# Mutating a minibinder against TsaE

The target is tRNA threonylcarbamoyladenosine biosynthesis protein TsaE, from Actinomycetota.

Target sequence: MSANGMVLTLKTLSEEQSAEVGAFLGGILEPGDVLCLEGGLGVGKTAFVRGLARGKGYKGFVTSPTFTIINQYPEIGLCHVDAYRLTCARELLEVGIEEFLCGEWVCAVEWAARVRGALPDRALEVRLTFGAGEDERLLEIAAAAGWDGRWRDIEERLCRYA

Starting binder sequence: NEEEREYTAKELDLFDKVLLESGEKAAKEYGYSYKEASAFVRFLQENRRYLIKLRDGYLAGDESVLEEVLEEFREDEERKRR

Predicted complex (target, then binder):
Amino acid sequence: MSANGMVLTLKTLSEEQSAEVGAFLGGILEPGDVLCLEGGLGVGKTAFVRGLARGKGYKGFVTSPTFTIINQYPEIGLCHVDAYRLTCARELLEVGIEEFLCGEWVCAVEWAARVRGALPDRALEVRLTFGAGEDERLLEIAAAAGWDGRWRDIEERLCRYA
Amino acid sequence: NEEEREYTAKELDLFDKVLLESGEKAAKEYGYSYKEASAFVRFLQENRRYLIKLRDGYLAGDESVLEEVLEEFREDEERKRR
């Protein structure tokens, strides 16, 4: 929960709708931004990032970085991280995340809580949980200070999922 | 054309499972270091036809497909060094 009250709770009825939310955020995120994704196994974090990449204009094949830990999409300046197999922030630093945190990349980090010490404090947070229906998801989007200028657009565009 | 069509989210989840399992098998069964296995997984991500072949082998229970695709990877690595 954001201390600044910038929190939006959404409901999506399919993975495609969740990817649509991701795609909108892909169009909003700027180099230097970090998006932290949380949620249990199978909830749809990677599908959300596929949507995000699509929103940034990526046409290629977006696949999970669970094994590789970091996948790069330099055409769109996207760094996609999955910290599932990591135990601490030092392990993420050791695989080289710092070069992607220098302001030229958007970084989307799955299982971000495992490695939060390696990530900047100013991140956009997205938590996915299973909803009541089979394909239903609840998305909580929360922003820290520094997002005030973009938060209105986030609320206005995504309120239809609330 | 399997390389060019759009896949559903569930189909993409299967590709992700195959990627993870193939990387793990390369490391555990074929003696690849983590760096080598990661390079192999990136090769699959960049060469959709081989990832599709591995998905089909996985569905068919055909363990020989991984060996075939690893050989293609090794040949690709050799070409890049020239």

All structures and binding outcomes here are computed predictions, not experimental measurements.

## Trial 1: Y34T

Here is how the Y34T variant fares: it is predicted to bind the target worse. In the binder's second helix, Tyr34 rests against target Phe67 and hydrogen-bonds to its backbone. Threonine keeps a hydroxyl but makes no lasting contact, probably because it is too short to reach. The starting design remains the parent sequence.

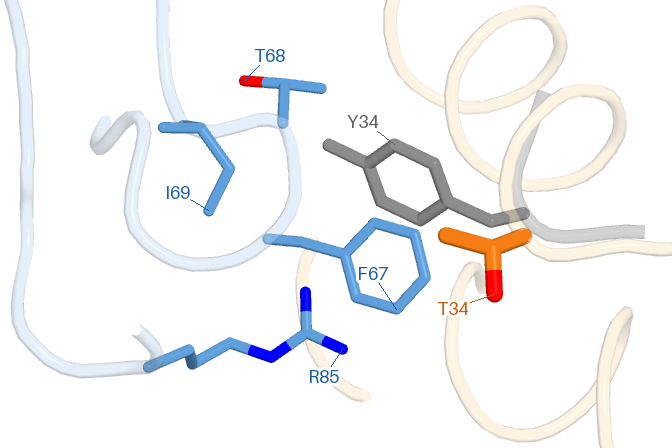
Y34T near target Phe67, Thr68, Ile69 and Arg85, with the old side chain gray, the new one orange and target residues blue. Here and below, any dashes link polar atoms that lie close in one sampled model; only those that persist from model to model count as bonds in the text.

## Trial 2: S38A

The bottom line on S38A is essentially unchanged predicted binding. Serine and alanine at this second-helix position both just graze target Phe67 and Thr68, so the hydroxyl seems to contribute little. Binder Tyr7 also loses contact with target Phe61. The mutation is not kept.

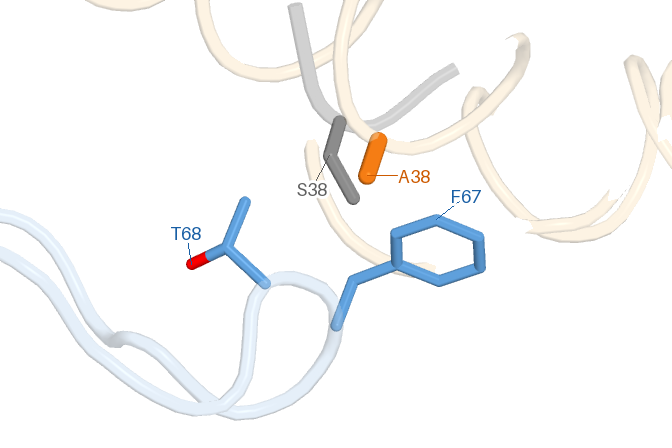
S38A beside target Phe67 and Thr68.

## Trial 3: L19H

For complex formation, the predicted consequence of L19H is a large loss. Leu19, in the binder's first helix, lies against target Thr63, whereas the histidine variant cannot be placed reliably on the target. A rigid, polar ring may fit poorly where leucine offers a nonpolar surface. Leucine stays.

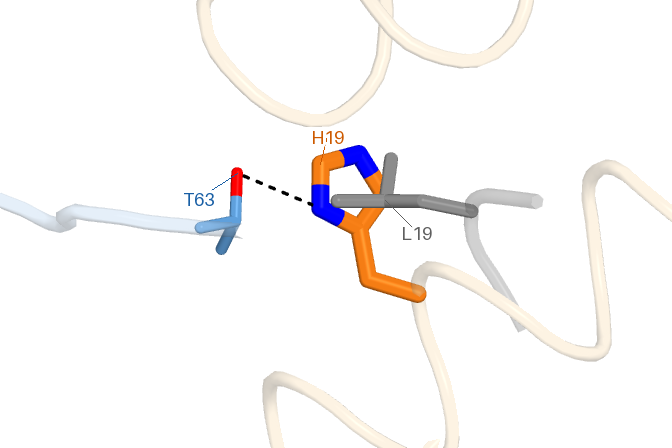
L19H beside target Thr63.

## Trial 4: Y34V and L51Q

With Y34V and L51Q, predicted affinity is sharply down. In the parent sequence, Tyr34 engages target Phe67, and Leu51 in the third helix touches target Phe61. No dependable binding arrangement emerges for the variant, which is discarded. Both aromatic contacts may suffer, but we cannot apportion the damage.

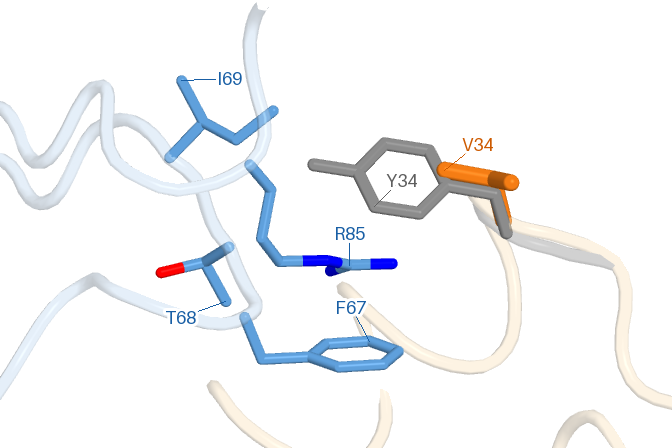
Y34V laid onto the parent sequence's pose, near target Phe67, Thr68, Ile69 and Arg85.

## Trial 5: V41N and Q45T

Checked in silico, V41N with Q45T looks like a major downgrade. On the binder's second helix, Val41 nestles against target Phe67 and Thr68, while Gln45 hydrogen-bonds to target Thr63. The variant's placement is uncertain. Asparagine may be too polar for the first role, or threonine too short for the second. Neither is kept.

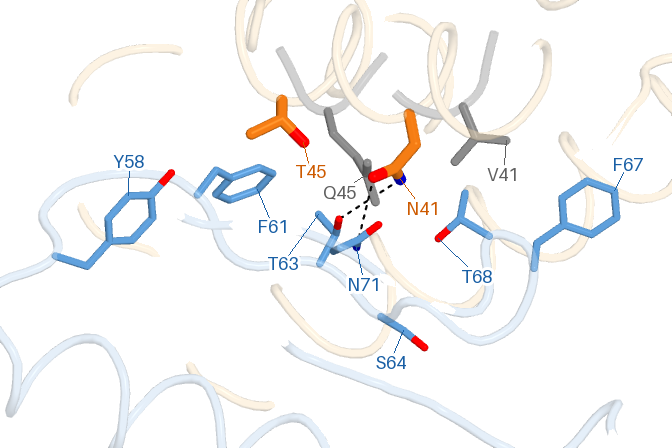
V41N and Q45T among target residues including Phe61, Thr63, Phe67 and Thr68.

## Trial 6: S38F

The story with the S38F variant is that it binds worse in the prediction. Binder Ser38 only skims target Phe67 and Thr68, yet enlarging it leaves no trustworthy model of the complex. Since alanine is tolerated, there may be room for only a small side chain. Serine remains.

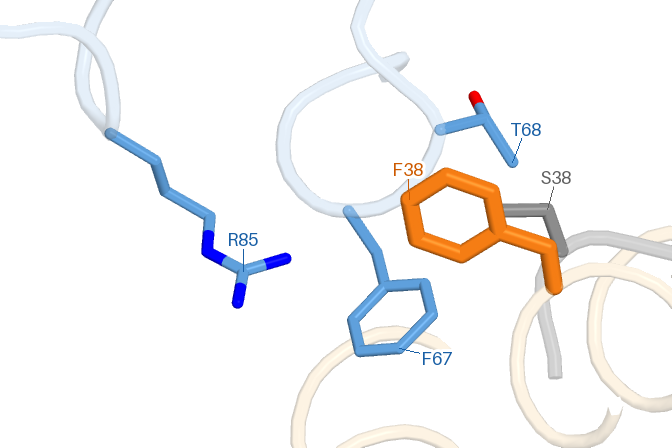
S38F near target Phe67, Thr68 and Arg85.

## Trial 7: Y34L

The upshot of Y34L is poorer predicted binding. Binder Leu34 merely brushes target Phe67 and Arg85, and its side chain cannot make tyrosine's hydrogen bond. Together with Y34T, this suggests that neither hydrophobicity nor a hydroxyl suffices alone. Tyrosine, which holds its hydroxyl at the end of a ring, is retained.

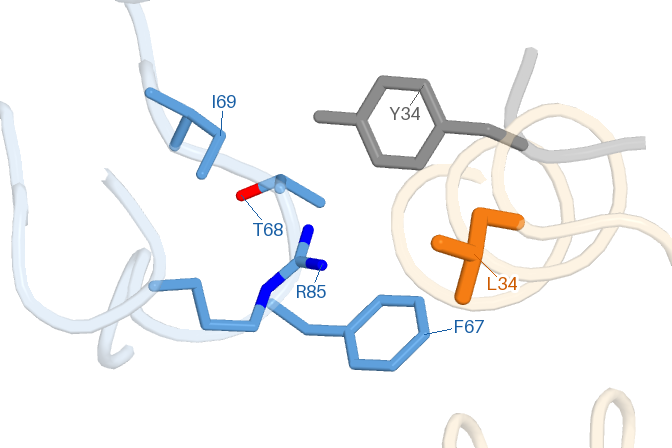
Y34L near target Phe67, Thr68, Ile69 and Arg85.

## Trial 8: A9E

The computed effect of A9E on complex formation is a gain. Ala9, in the binder's first helix, touches target Glu15. Glutamate also reaches target Glu16 and Ala47 and forms a salt bridge with target Arg50. These additions apparently outweigh having the like charge of target Glu15 nearby. A9E enters the parent sequence.

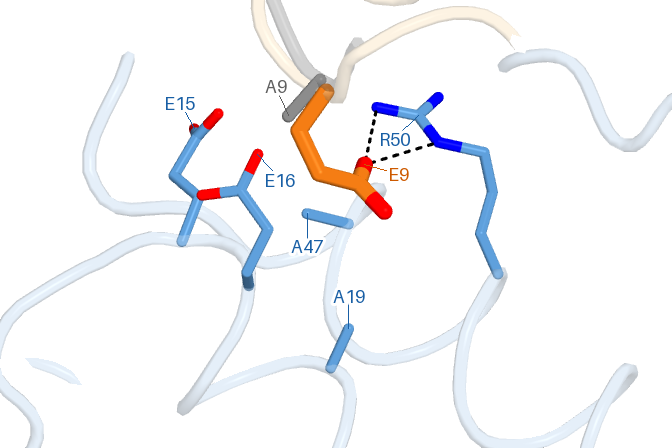
A9E with target Glu15, Glu16, Ala19, Ala47 and Arg50.

## Trial 9: L12Y

For L12Y, predicted affinity is up. Both side chains sit in the first helix against target Arg50 and Phe61. An aromatic ring may suit those flat neighbors better, although the contacts alone do not explain the gain. Indeed, binder Glu9 loses its packing with target Glu16, and binder Asp13 its salt bridge to target Arg50. L12Y is carried forward.

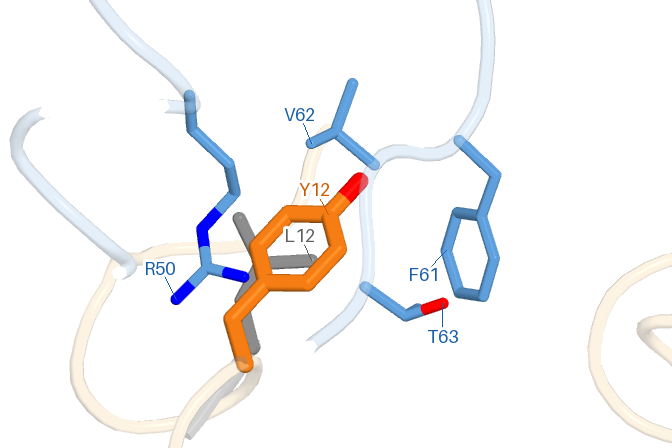
L12Y with target Arg50, Phe61, Val62 and Thr63.

## Trial 10: S38A

Modelled on the current parent sequence, S38A looks like a wash. Binder Ala38 now settles against target Phe67, which serine only grazes. A closer contact evidently need not improve a design, and the parent sequence is unchanged.

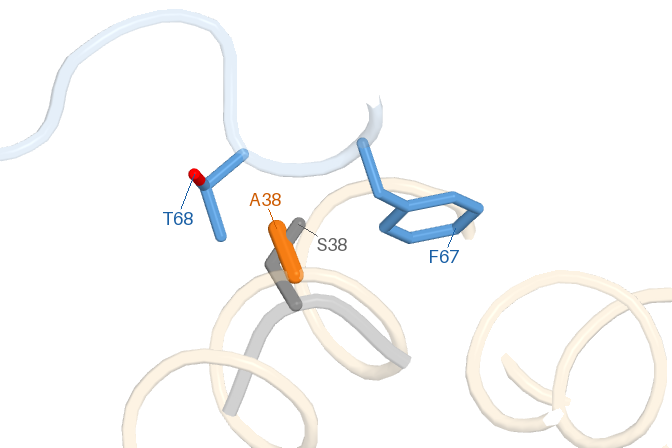
S38A next to target Phe67 and Thr68.

## Trial 11: L20N and R48V

Here is the result for the L20N and R48V variant: it is expected to bind worse. In the binder's first helix, Leu20 covers target Thr66 and Phe67, but asparagine keeps only Thr66. In the third helix, valine preserves arginine's contact with target Phe61. Lost packing against Phe67 is a plausible cause, though neither mutation is tested alone. Both are dropped.

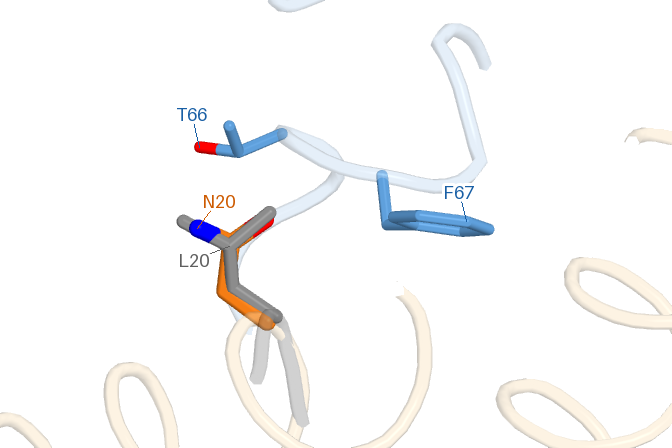
L20N beside target Thr66 and Phe67.

## Trial 12: D13E and E24Q

In short, D13E with E24Q leaves predicted binding about the same. Both lie in the binder's first helix. Position 13 still puts a negative charge near target Glu15, and position 24 still leans on target Phe67, a contact that seems not to require charge. Neither mutation is adopted.

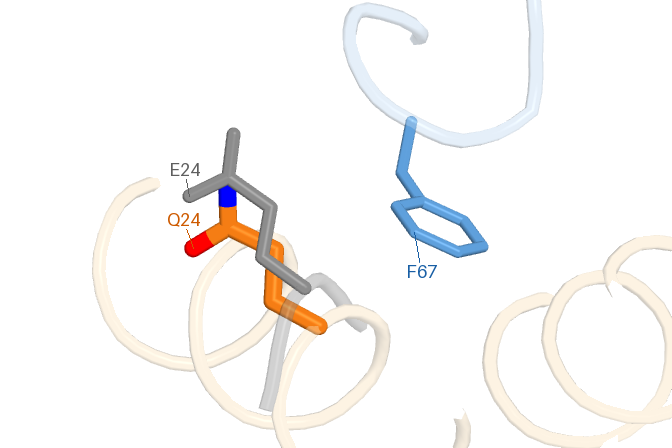
E24Q beside target Phe67.

## Trial 13: Y7K and D16E

The modelled consequence of Y7K with D16E is a large loss in complex formation. Tyr7, in a binder loop, contacts target Phe61. Asp16, in the binder's first helix, forms a salt bridge with target Arg50 and a hydrogen bond to the backbone of target Ser64. The variant has no reliable bound structure and is set aside. Removing the ring, lengthening the acid or both could be responsible.

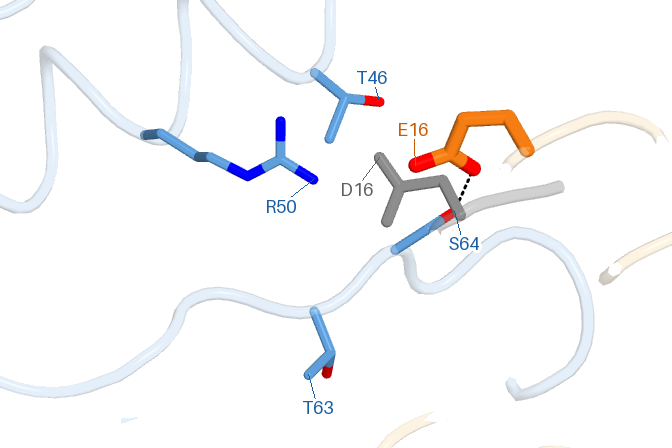
D16E near target Thr46, Arg50, Thr63 and Ser64.

## Trial 14: A27E and A39K

With A27E and A39K, computed affinity goes up. Neither alanine makes sustained contact with the target. Glu27, in the binder's first helix, now reaches target Phe67, perhaps through its methylene groups, while Lys39 in the second helix finds no steady target partner. The new packing may help, but the two effects cannot be separated. Both mutations join the parent sequence.

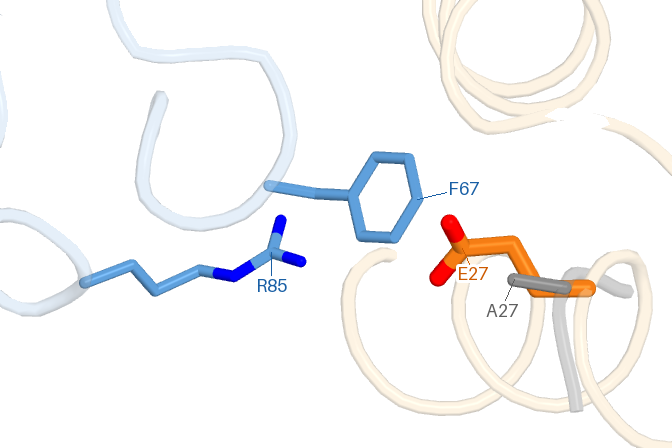
A27E near target Phe67 and Arg85.

## Trial 15: D16E

Checked computationally by itself, D16E looks like a downgrade. Binder Glu16 keeps aspartate's salt bridge to target Arg50, its packing against Thr63 and Ser64, and its hydrogen bond to the Ser64 backbone. Binder Tyr12 even gains contact with target Thr63, and binder Asp13 no longer sits close to target Glu15. These contacts do not explain the loss; the longer side chain may be strained. Aspartate stays.

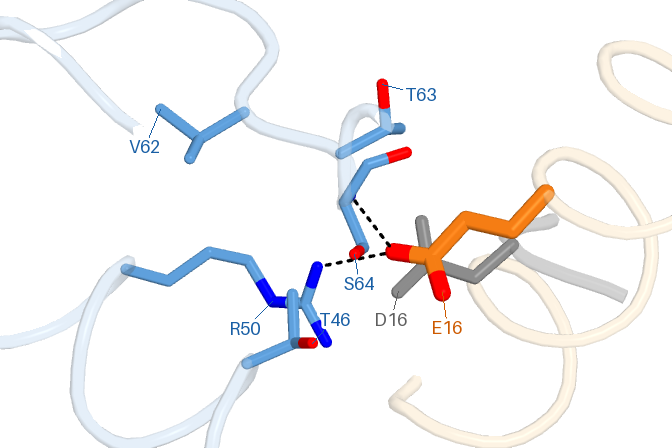
D16E with target Thr46, Arg50, Val62, Thr63 and Ser64.

## Trial 16: F15L

As for the F15L variant, it is predicted to bind about the same. Leucine at this first-helix position still meets target Phe61, although binder Leu51 loses its own contact with that ring. A nonpolar side chain appears sufficient here, but F15L is not carried forward.

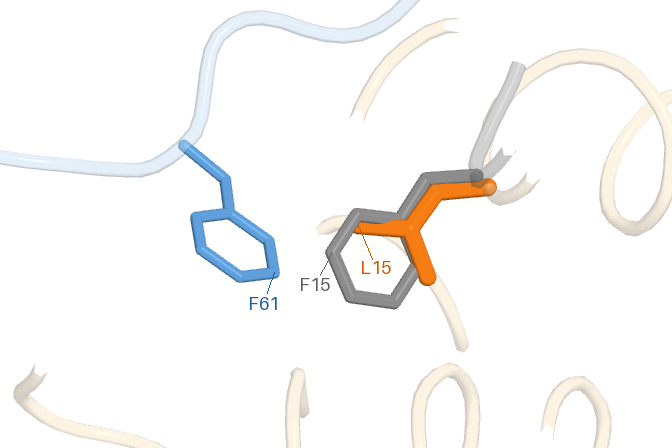
F15L beside target Phe61.

## The design with A9E, L12Y, A27E and A39K

The best design overall carries these four mutations. It is predicted to bind far better than the starting design, with a confidently modelled interface that also includes a salt bridge from binder Lys10 to target Asp135.

Final sequence: NEEEREYTEKEYDLFDKVLLESGEKAEKEYGYSYKEASKFVRFLQENRRYLIKLRDGYLAGDESVLEEVLEEFREDEERKRR

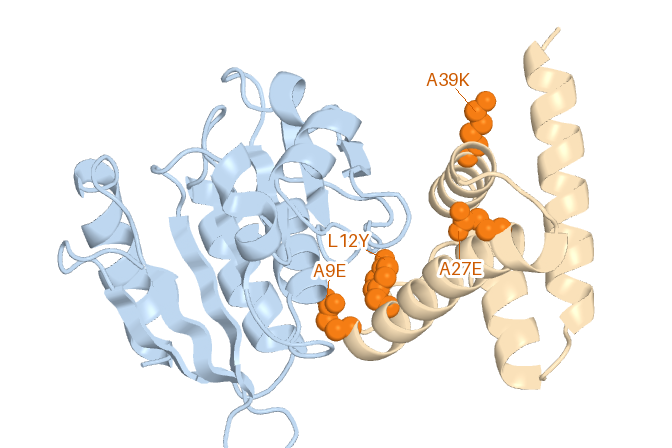
The whole final complex, with the target pale blue, the binder pale orange and side chains that differ from the start as orange spheres.

## What TsaE wants from a binder

Around target Arg50, the predictions favor acidic binder residues of particular lengths: glutamate at position 9 and aspartate at 16. They prefer tyrosine to leucine at 12, against target Arg50 and Phe61. Binder Tyr7, Phe15, Arg48 and Leu51 also surround Phe61, with leucine an acceptable substitute at 15.

Along the target loop from Thr63 to Thr68, the predictions favor binder Leu19 and Tyr34, the latter supplying both packing and a hydrogen bond to the backbone. Nonpolar Leu20 and Val41, hydrogen-bonding Gln45, and Glu27 with Lys39 are also favored on the binder, though that evidence comes only from paired mutations.

The predictions argue against histidine at binder position 19, a bulky ring at 38, shorter side chains at 34 and a longer acid at 16.